# Designing a nanobody against a plasmid maintenance system killer protein

The target is a plasmid maintenance system killer protein from Posidoniimonas corsicana.

Target sequence: MEVRHVDSDLEDAERNPEYRGALDRKRLRDFRKVMNVLRQVSNETELLRFRSLNYERLKGKRKHEHSVRTNKQWRLIFEIEKRGGPNNNVLVIKGIEDYH

Starting nanobody, numbered sequentially along the chain: EVQLVESGGGLVQAGDSLRLSCTASGRTSSIFAVAWFRQAPGKEREFVSVIVRVNGKTDYADSVRGRFSISADSAKNTVYLQMNSLKPEDTAVYYCAVKVRISYYGLPDEDEYDHWGQGTQVTVSS

All the structures and binding outcomes here come from computation, and none has been measured.

## CDR3 along the target's strands and N-terminal loop

The first candidate combines p.Arg53Ile in the binder's CDR2 with p.Ser103Thr, p.Tyr104Thr and p.Pro108Gly in CDR3. This form is predicted to grip the target far less tightly than the starting design, which remains the baseline.

In the baseline, Ser103 rests against the target's Asp7 and hydrogen-bonds to the backbone of its Lys94. Binder Tyr104 hydrogen-bonds to Asp7 through its own backbone and lies against Asp7 and Asp9. Arg53 and Pro108 have no lasting contact with the target. The candidate has no reliable placement, so its new contacts cannot be read. Changing the residues that touch the target is a plausible cause, but the loss cannot be assigned to any one swap.

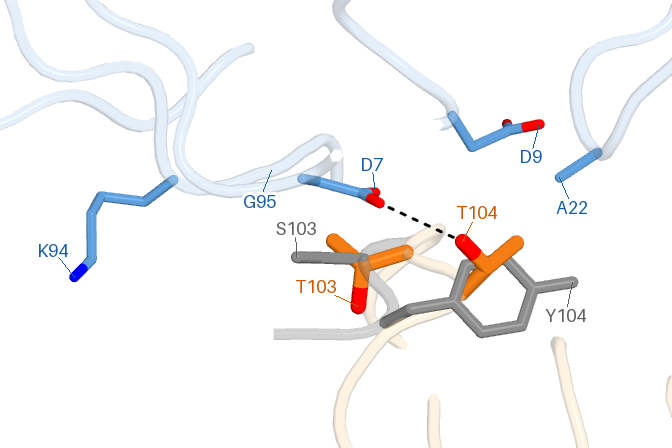
The p.Tyr104Thr and p.Ser103Thr swaps near target Asp7, Asp9 and Lys94, with old side chains in gray, new ones in orange and target residues in blue. Throughout, dashed lines are the polar contacts of just the one model drawn; some don't hold up in repeat predictions, and the text doesn't count them.

The next swap is p.Arg101Val, in CDR3. The model says it weakens the interface, and the baseline stays. Binder Arg101 forms salt bridges with the target's Glu65 and Glu97 and packs against Ile77, Lys94 and Gly95, despite the like charge of target Arg62 nearby. Arginine suits such a site because its long stem can pack while its charged tip reaches the carboxylates. Valine has neither the length nor the charge, which probably explains why the candidate finds no dependable pose.

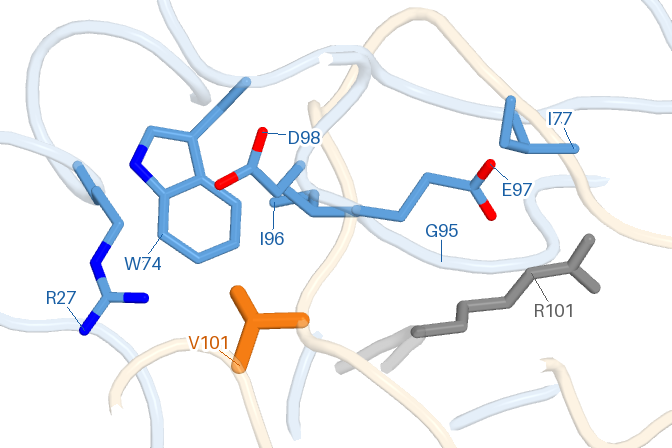
The p.Arg101Val variant laid onto the earlier design's pose, near target Ile77, Gly95 and Glu97.

Further along CDR3 comes p.Tyr105Val: predicted binding improves over the baseline, and the swap is carried forward. Binder Tyr105 touches Val6 in the target's N-terminal loop, whereas valine packs against both Val6 and Asp7. Meanwhile, binder Ser103 gives up its packing on Asp7. A compact, branched side chain seems to fit this stretch better than a large ring, while still giving Val6 a nonpolar partner.

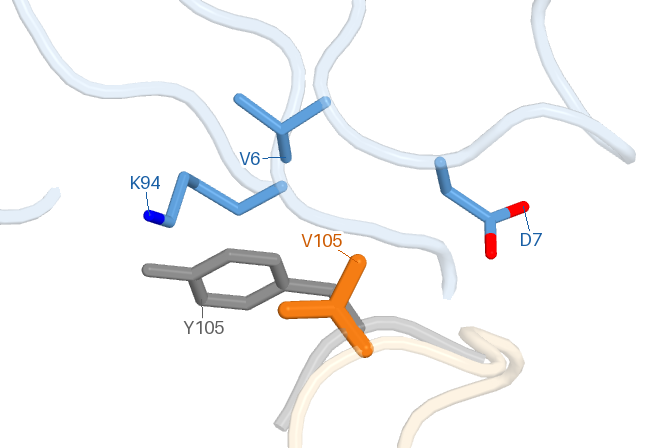
The p.Tyr105Val swap beside target Val6, Asp7 and Lys94.

The p.Tyr104Thr variant, with the swap now made alone, is expected to engage the target far less strongly than the new baseline does, and is set aside. Binder Tyr104 holds its backbone hydrogen bond to target Asp7 and packs on Asp9; with threonine, no convincing complex emerges. Threonine could in principle make the same backbone bond, so the likelier loss is the broad surface of the ring. This swap may have been enough to account for the first candidate's result.

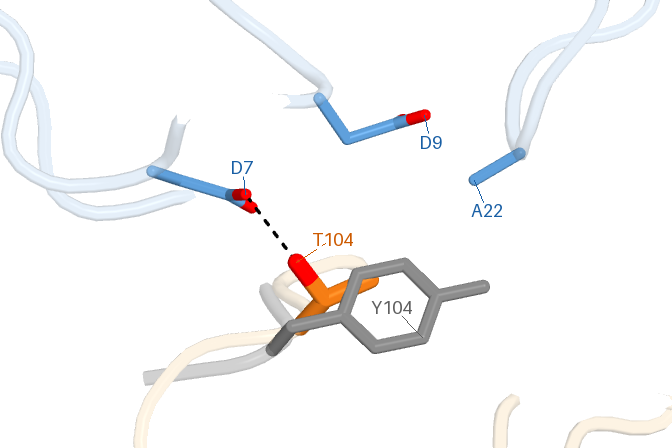
The p.Tyr104Thr swap near target Asp7, Asp9 and Ala22.

## CDR1, CDR2 and the rim of the interface

Binding is next evaluated for p.Ser30Thr in CDR1, which is predicted to hurt it severely. The baseline is unchanged. Binder Ser30 sits against Asp98, at the end of a target strand, and the threonine candidate cannot be placed with confidence. Threonine keeps the hydroxyl and adds only a methyl group. That branch may crowd a close contact or alter the loop's shape, though the contacts do not establish either explanation.

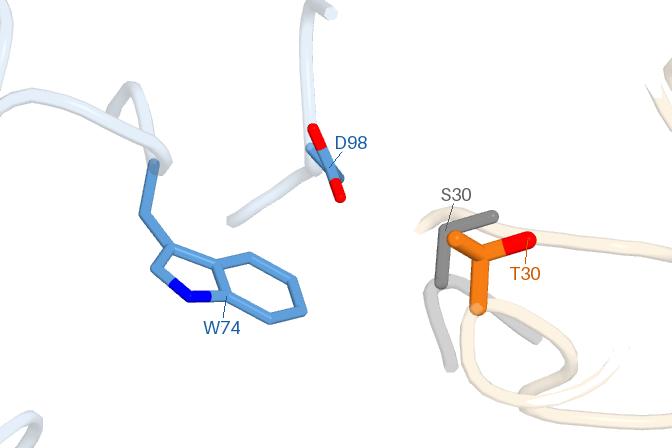
The p.Ser30Thr swap beside target Trp74 and Asp98.

With p.Asn55Asp in CDR2, the modelled complex seems more tightly bound, and this candidate becomes the baseline. Neither asparagine nor aspartate makes a persistent contact with the target, so the contacts do not explain the gain. The swap adds a negative charge with little change of shape, and any effect is presumably indirect.

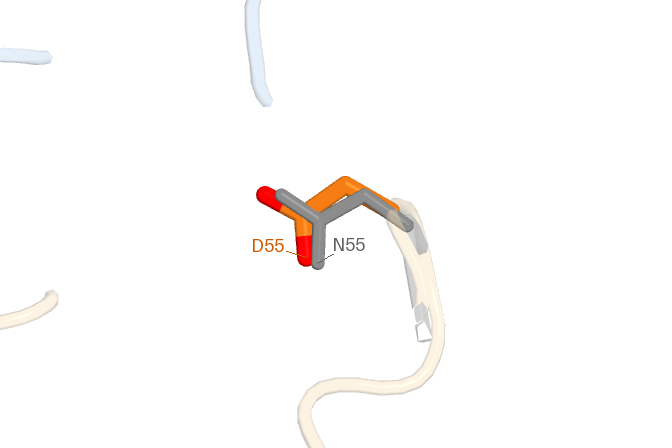
The p.Asn55Asp swap, with no target residue close enough to be drawn.

The following candidate pairs p.Ser29Asn in CDR1 with p.Val100Gly in CDR3. This form is predicted to grip the target more tightly, and both swaps join the baseline. Binder position 29 only grazes the target's Gln73 and Trp74, before and after, and position 100 likewise only brushes Ile96 and Glu97. Glycine could give the backbone more freedom next to Arg101, and asparagine offers an amide to a polar neighbor. No new contact appears, however, and neither swap can be credited separately.

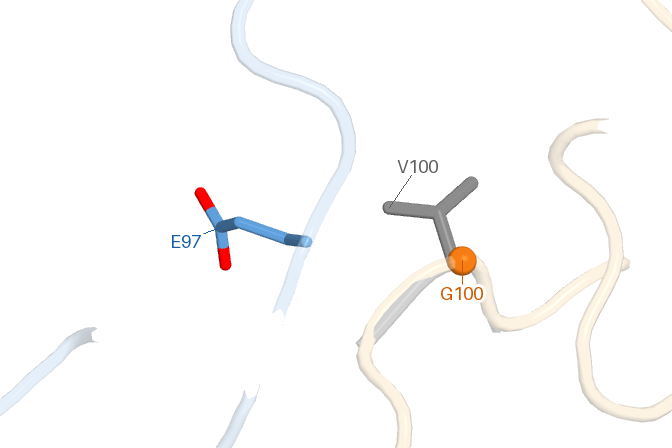
The p.Val100Gly swap beside target Glu97.

## The central residues of CDR3

Binder position 101 changes again with p.Arg101Met. The model says this greatly weakens the interface, so arginine stays. Methionine is long and flexible, and might be expected to imitate the packing of the arginine stem on target Ile77, Lys94 and Gly95. It cannot form salt bridges with Glu65 and Glu97, and the candidate has no trustworthy pose. A long nonpolar side chain appears insufficient here.

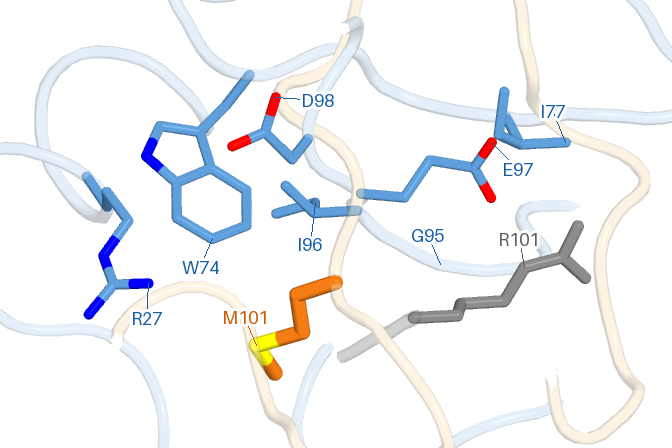
The p.Arg101Met variant laid onto the earlier design's pose, near target Ile77, Gly95 and Glu97.

At the same position comes p.Arg101Asn: predicted binding deteriorates sharply versus the baseline, and the swap is dropped. Asparagine can donate hydrogen bonds, but it is short and neutral, and again no binding arrangement is well supported. Valine, methionine and asparagine all remove the like-charge pairing with target Arg62, yet all fare worse. The inference is that reaching Glu65 and Glu97 with a positive charge outweighs that repulsion.

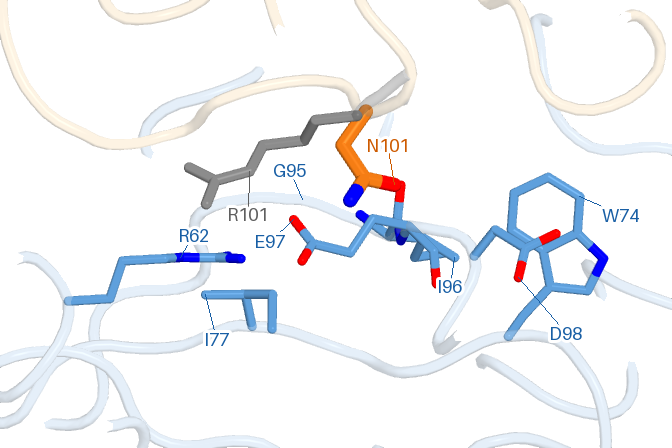
The p.Arg101Asn variant laid onto the earlier design's pose, near target Arg62, Ile77 and Glu97.

The p.Ile102Asp variant is computed to engage the target far less strongly than the baseline does, and is not kept. Binder Ile102 packs against the target's Leu23, Trp74 and Ile96, and its backbone hydrogen-bonds to the backbone of Ile96. The aspartate candidate has no settled position on the target. A carboxylate is costly to strip of water, so placing one among these largely nonpolar side chains is probably unfavorable.

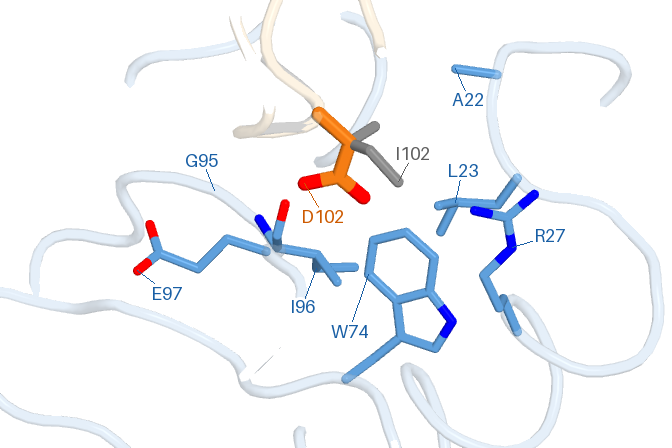
The p.Ile102Asp variant laid onto the earlier design's pose, near target Leu23, Trp74 and Ile96.

Binding is then evaluated for p.Ser103Asn together with p.Asp114Ser, a CDR3 pair predicted to hurt it badly. The baseline stands. Binder Ser103 hydrogen-bonds to the backbone of target Lys94, while Asp114 has no regular partner on the target. With no reliable pose for the candidate, the fate of that bond is unknown. The result counts against this pair in this particular loop, without showing which swap is responsible.

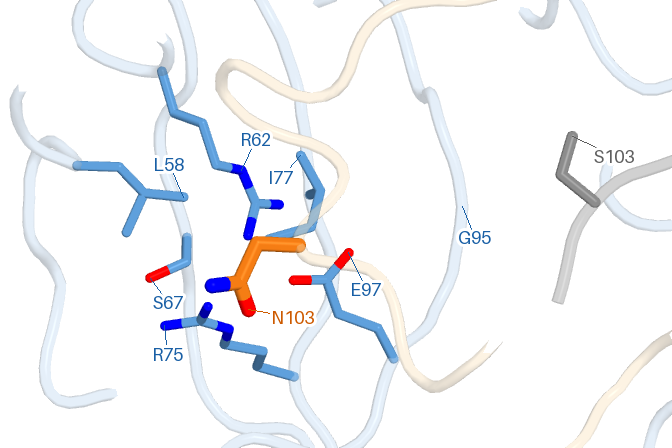
The p.Ser103Asn swap, with the variant laid onto the earlier design's pose and target Arg62, Ile77, Gly95 and Glu97 among the residues drawn.

With p.Tyr104Gln, the modelled complex seems far more loosely bound, and tyrosine is retained. Here the new contacts can be read: binder Gln104 keeps the backbone hydrogen bond to target Asp7 but loses the packing on Asp9. The backbone bond alone is therefore unlikely to be enough. Together with the threonine result, this suggests that the tyrosine side chain supplies a fit that smaller polar residues cannot match.

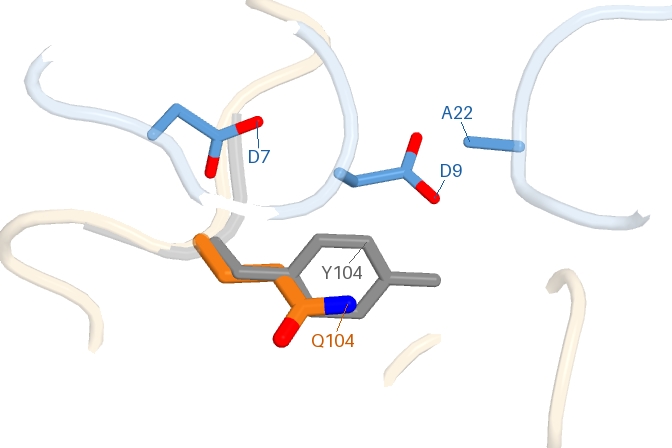
The p.Tyr104Gln swap near target Asp7, Asp9 and Ala22.

The next candidate carries p.Ile102Thr, p.Ser103Asn, p.Pro108Gly and p.Asp114Ser, all in CDR3. This form is predicted to grip the target more tightly, and it becomes the baseline with all four swaps.

Binder Thr102 loses isoleucine's packing on target Leu23 and Trp74, but keeps the packing and backbone pairing with Ile96. It adds hydrogen bonds to the Ile96 backbone and to the target's Arg27. Unlike aspartate, threonine is neutral and branched like isoleucine, which may let it serve both the nonpolar and polar features of this site. Binder Asn103 keeps the bond to the Lys94 backbone and also packs on Asp7. Positions 108 and 114 still make no steady contact. In CDR1, the binder's own Arg27 gains a hydrogen bond to target His100, and its Asn29 gains one to Gln73.

The p.Ser103Asn and p.Asp114Ser pair fares poorly alone, so its effect appears to depend on the changes at 102, 108 or both. The gain belongs to the combination.

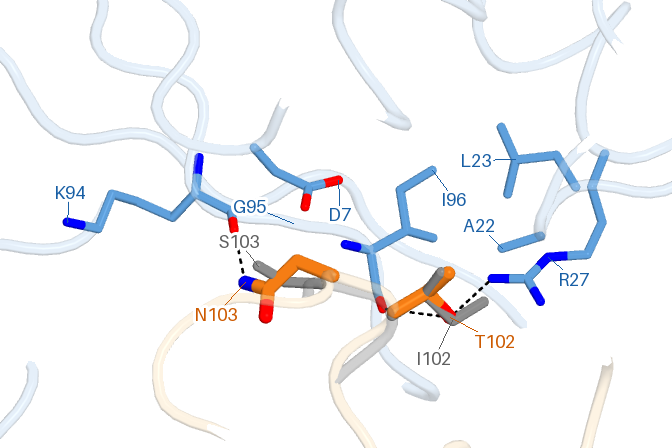
The p.Ile102Thr and p.Ser103Asn swaps near target Asp7, Leu23, Arg27, Lys94 and Ile96.

## Contacts with the target's C-terminus and loops

In the binder's CDR1, the swap is p.Arg27Thr. The model says it weakens the interface greatly, and the baseline holds. Binder Arg27 forms a salt bridge with target Asp98, and both hydrogen-bonds to and packs on the terminal His100. Threonine makes no lasting contact, probably because it lacks the reach and charge. The bond from binder Asn29 to Gln73 also disappears, suggesting that the arginine helps hold the neighboring part of CDR1 in place.

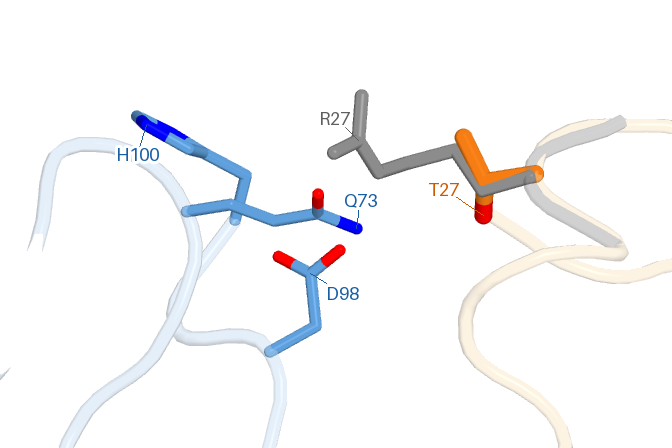
The p.Arg27Thr swap near target Gln73, Asp98 and His100.

Another CDR3 candidate combines p.Gly100Ser, p.Asn103Leu, p.Tyr104Ala and p.Val105Arg: predicted binding deteriorates steeply versus the baseline, and none is carried forward. In the baseline, binder Gly100 skims target Trp74, Ile96 and Glu97. Asn103 contacts Asp7 and Lys94, Tyr104 contacts Asp7, Asp9 and now Ala22, and Val105 packs on Val6 and Asp7. The candidate yields no credible pose. Losing the tyrosine ring fits the earlier results at 104, but removing the amide at 103, putting a charge beside Val6 or restricting the backbone at 100 could also contribute.

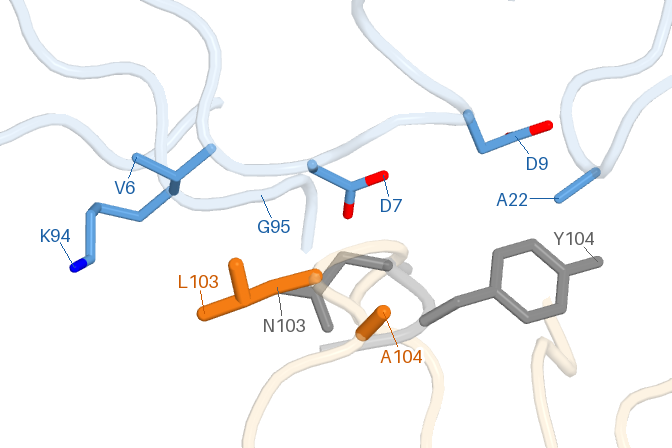
The p.Asn103Leu and p.Tyr104Ala swaps near target Asp7, Asp9, Ala22 and Lys94.

The p.Val54Leu variant, in CDR2, is expected to engage the target far less strongly than the baseline does, so valine stays. Binder Val54 packs against Ala22 in a target loop, while the leucine candidate cannot be positioned reliably. Both side chains are nonpolar, which points to shape as the cause. Leucine is longer and branches further from the backbone, and may not fit the space.

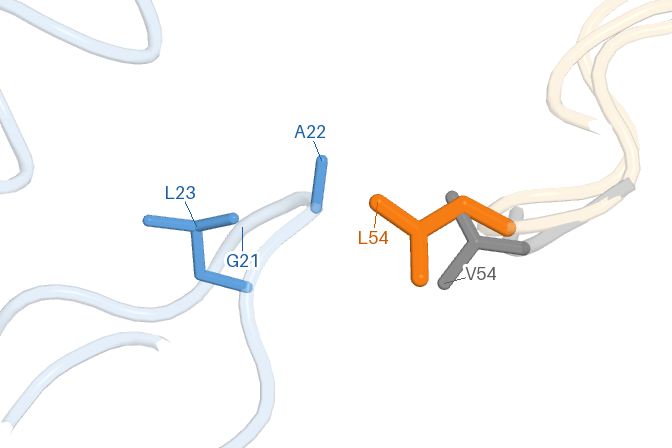
The p.Val54Leu variant laid onto the earlier design's pose, beside target Gly21, Ala22 and Leu23.

## What the target asks of a binder

The best design carries p.Ser29Asn, p.Asn55Asp, p.Val100Gly, p.Ile102Thr, p.Ser103Asn, p.Tyr105Val, p.Pro108Gly and p.Asp114Ser. It is predicted to bind far better than the starting nanobody, and its interface is modelled with confidence.

Final sequence: EVQLVESGGGLVQAGDSLRLSCTASGRTNSIFAVAWFRQAPGKEREFVSVIVRVDGKTDYADSVRGRFSISADSAKNTVYLQMNSLKPEDTAVYYCAVKGRTNYVGLGDEDEYSHWGQGTQVTVSS

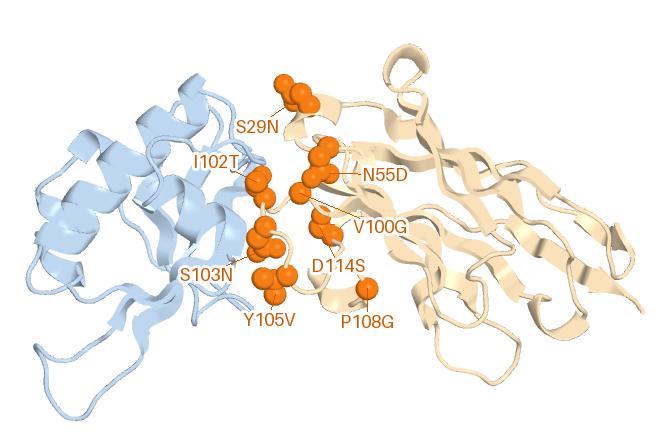
The whole final complex, with the target in pale blue, the binder in pale orange and the side chains that differ from the start as orange spheres.

The predictions favor long, positively charged side chains at binder positions 27 and 101, where arginines meet the target's Asp98 and its Glu65 and Glu97, respectively. They favor a CDR3 that hydrogen-bonds to the target backbone at Lys94 and Ile96, with a neutral, branched residue at 102 and a small polar one at 103. Threonine and asparagine serve there as part of a set with Gly108 and Ser114. Tyrosine is preferred at 104, against target Asp9 and Ala22, and a compact valine at 105, against Val6 and Asp7. Binder Asn29 adds a polar link to Gln73.

The predictions argue against neutral replacements for either arginine, a negative charge at 102 and smaller substitutes for Tyr104. They also discourage extra bulk at binder Ser30 and Val54, where even conservative swaps bring large computed losses.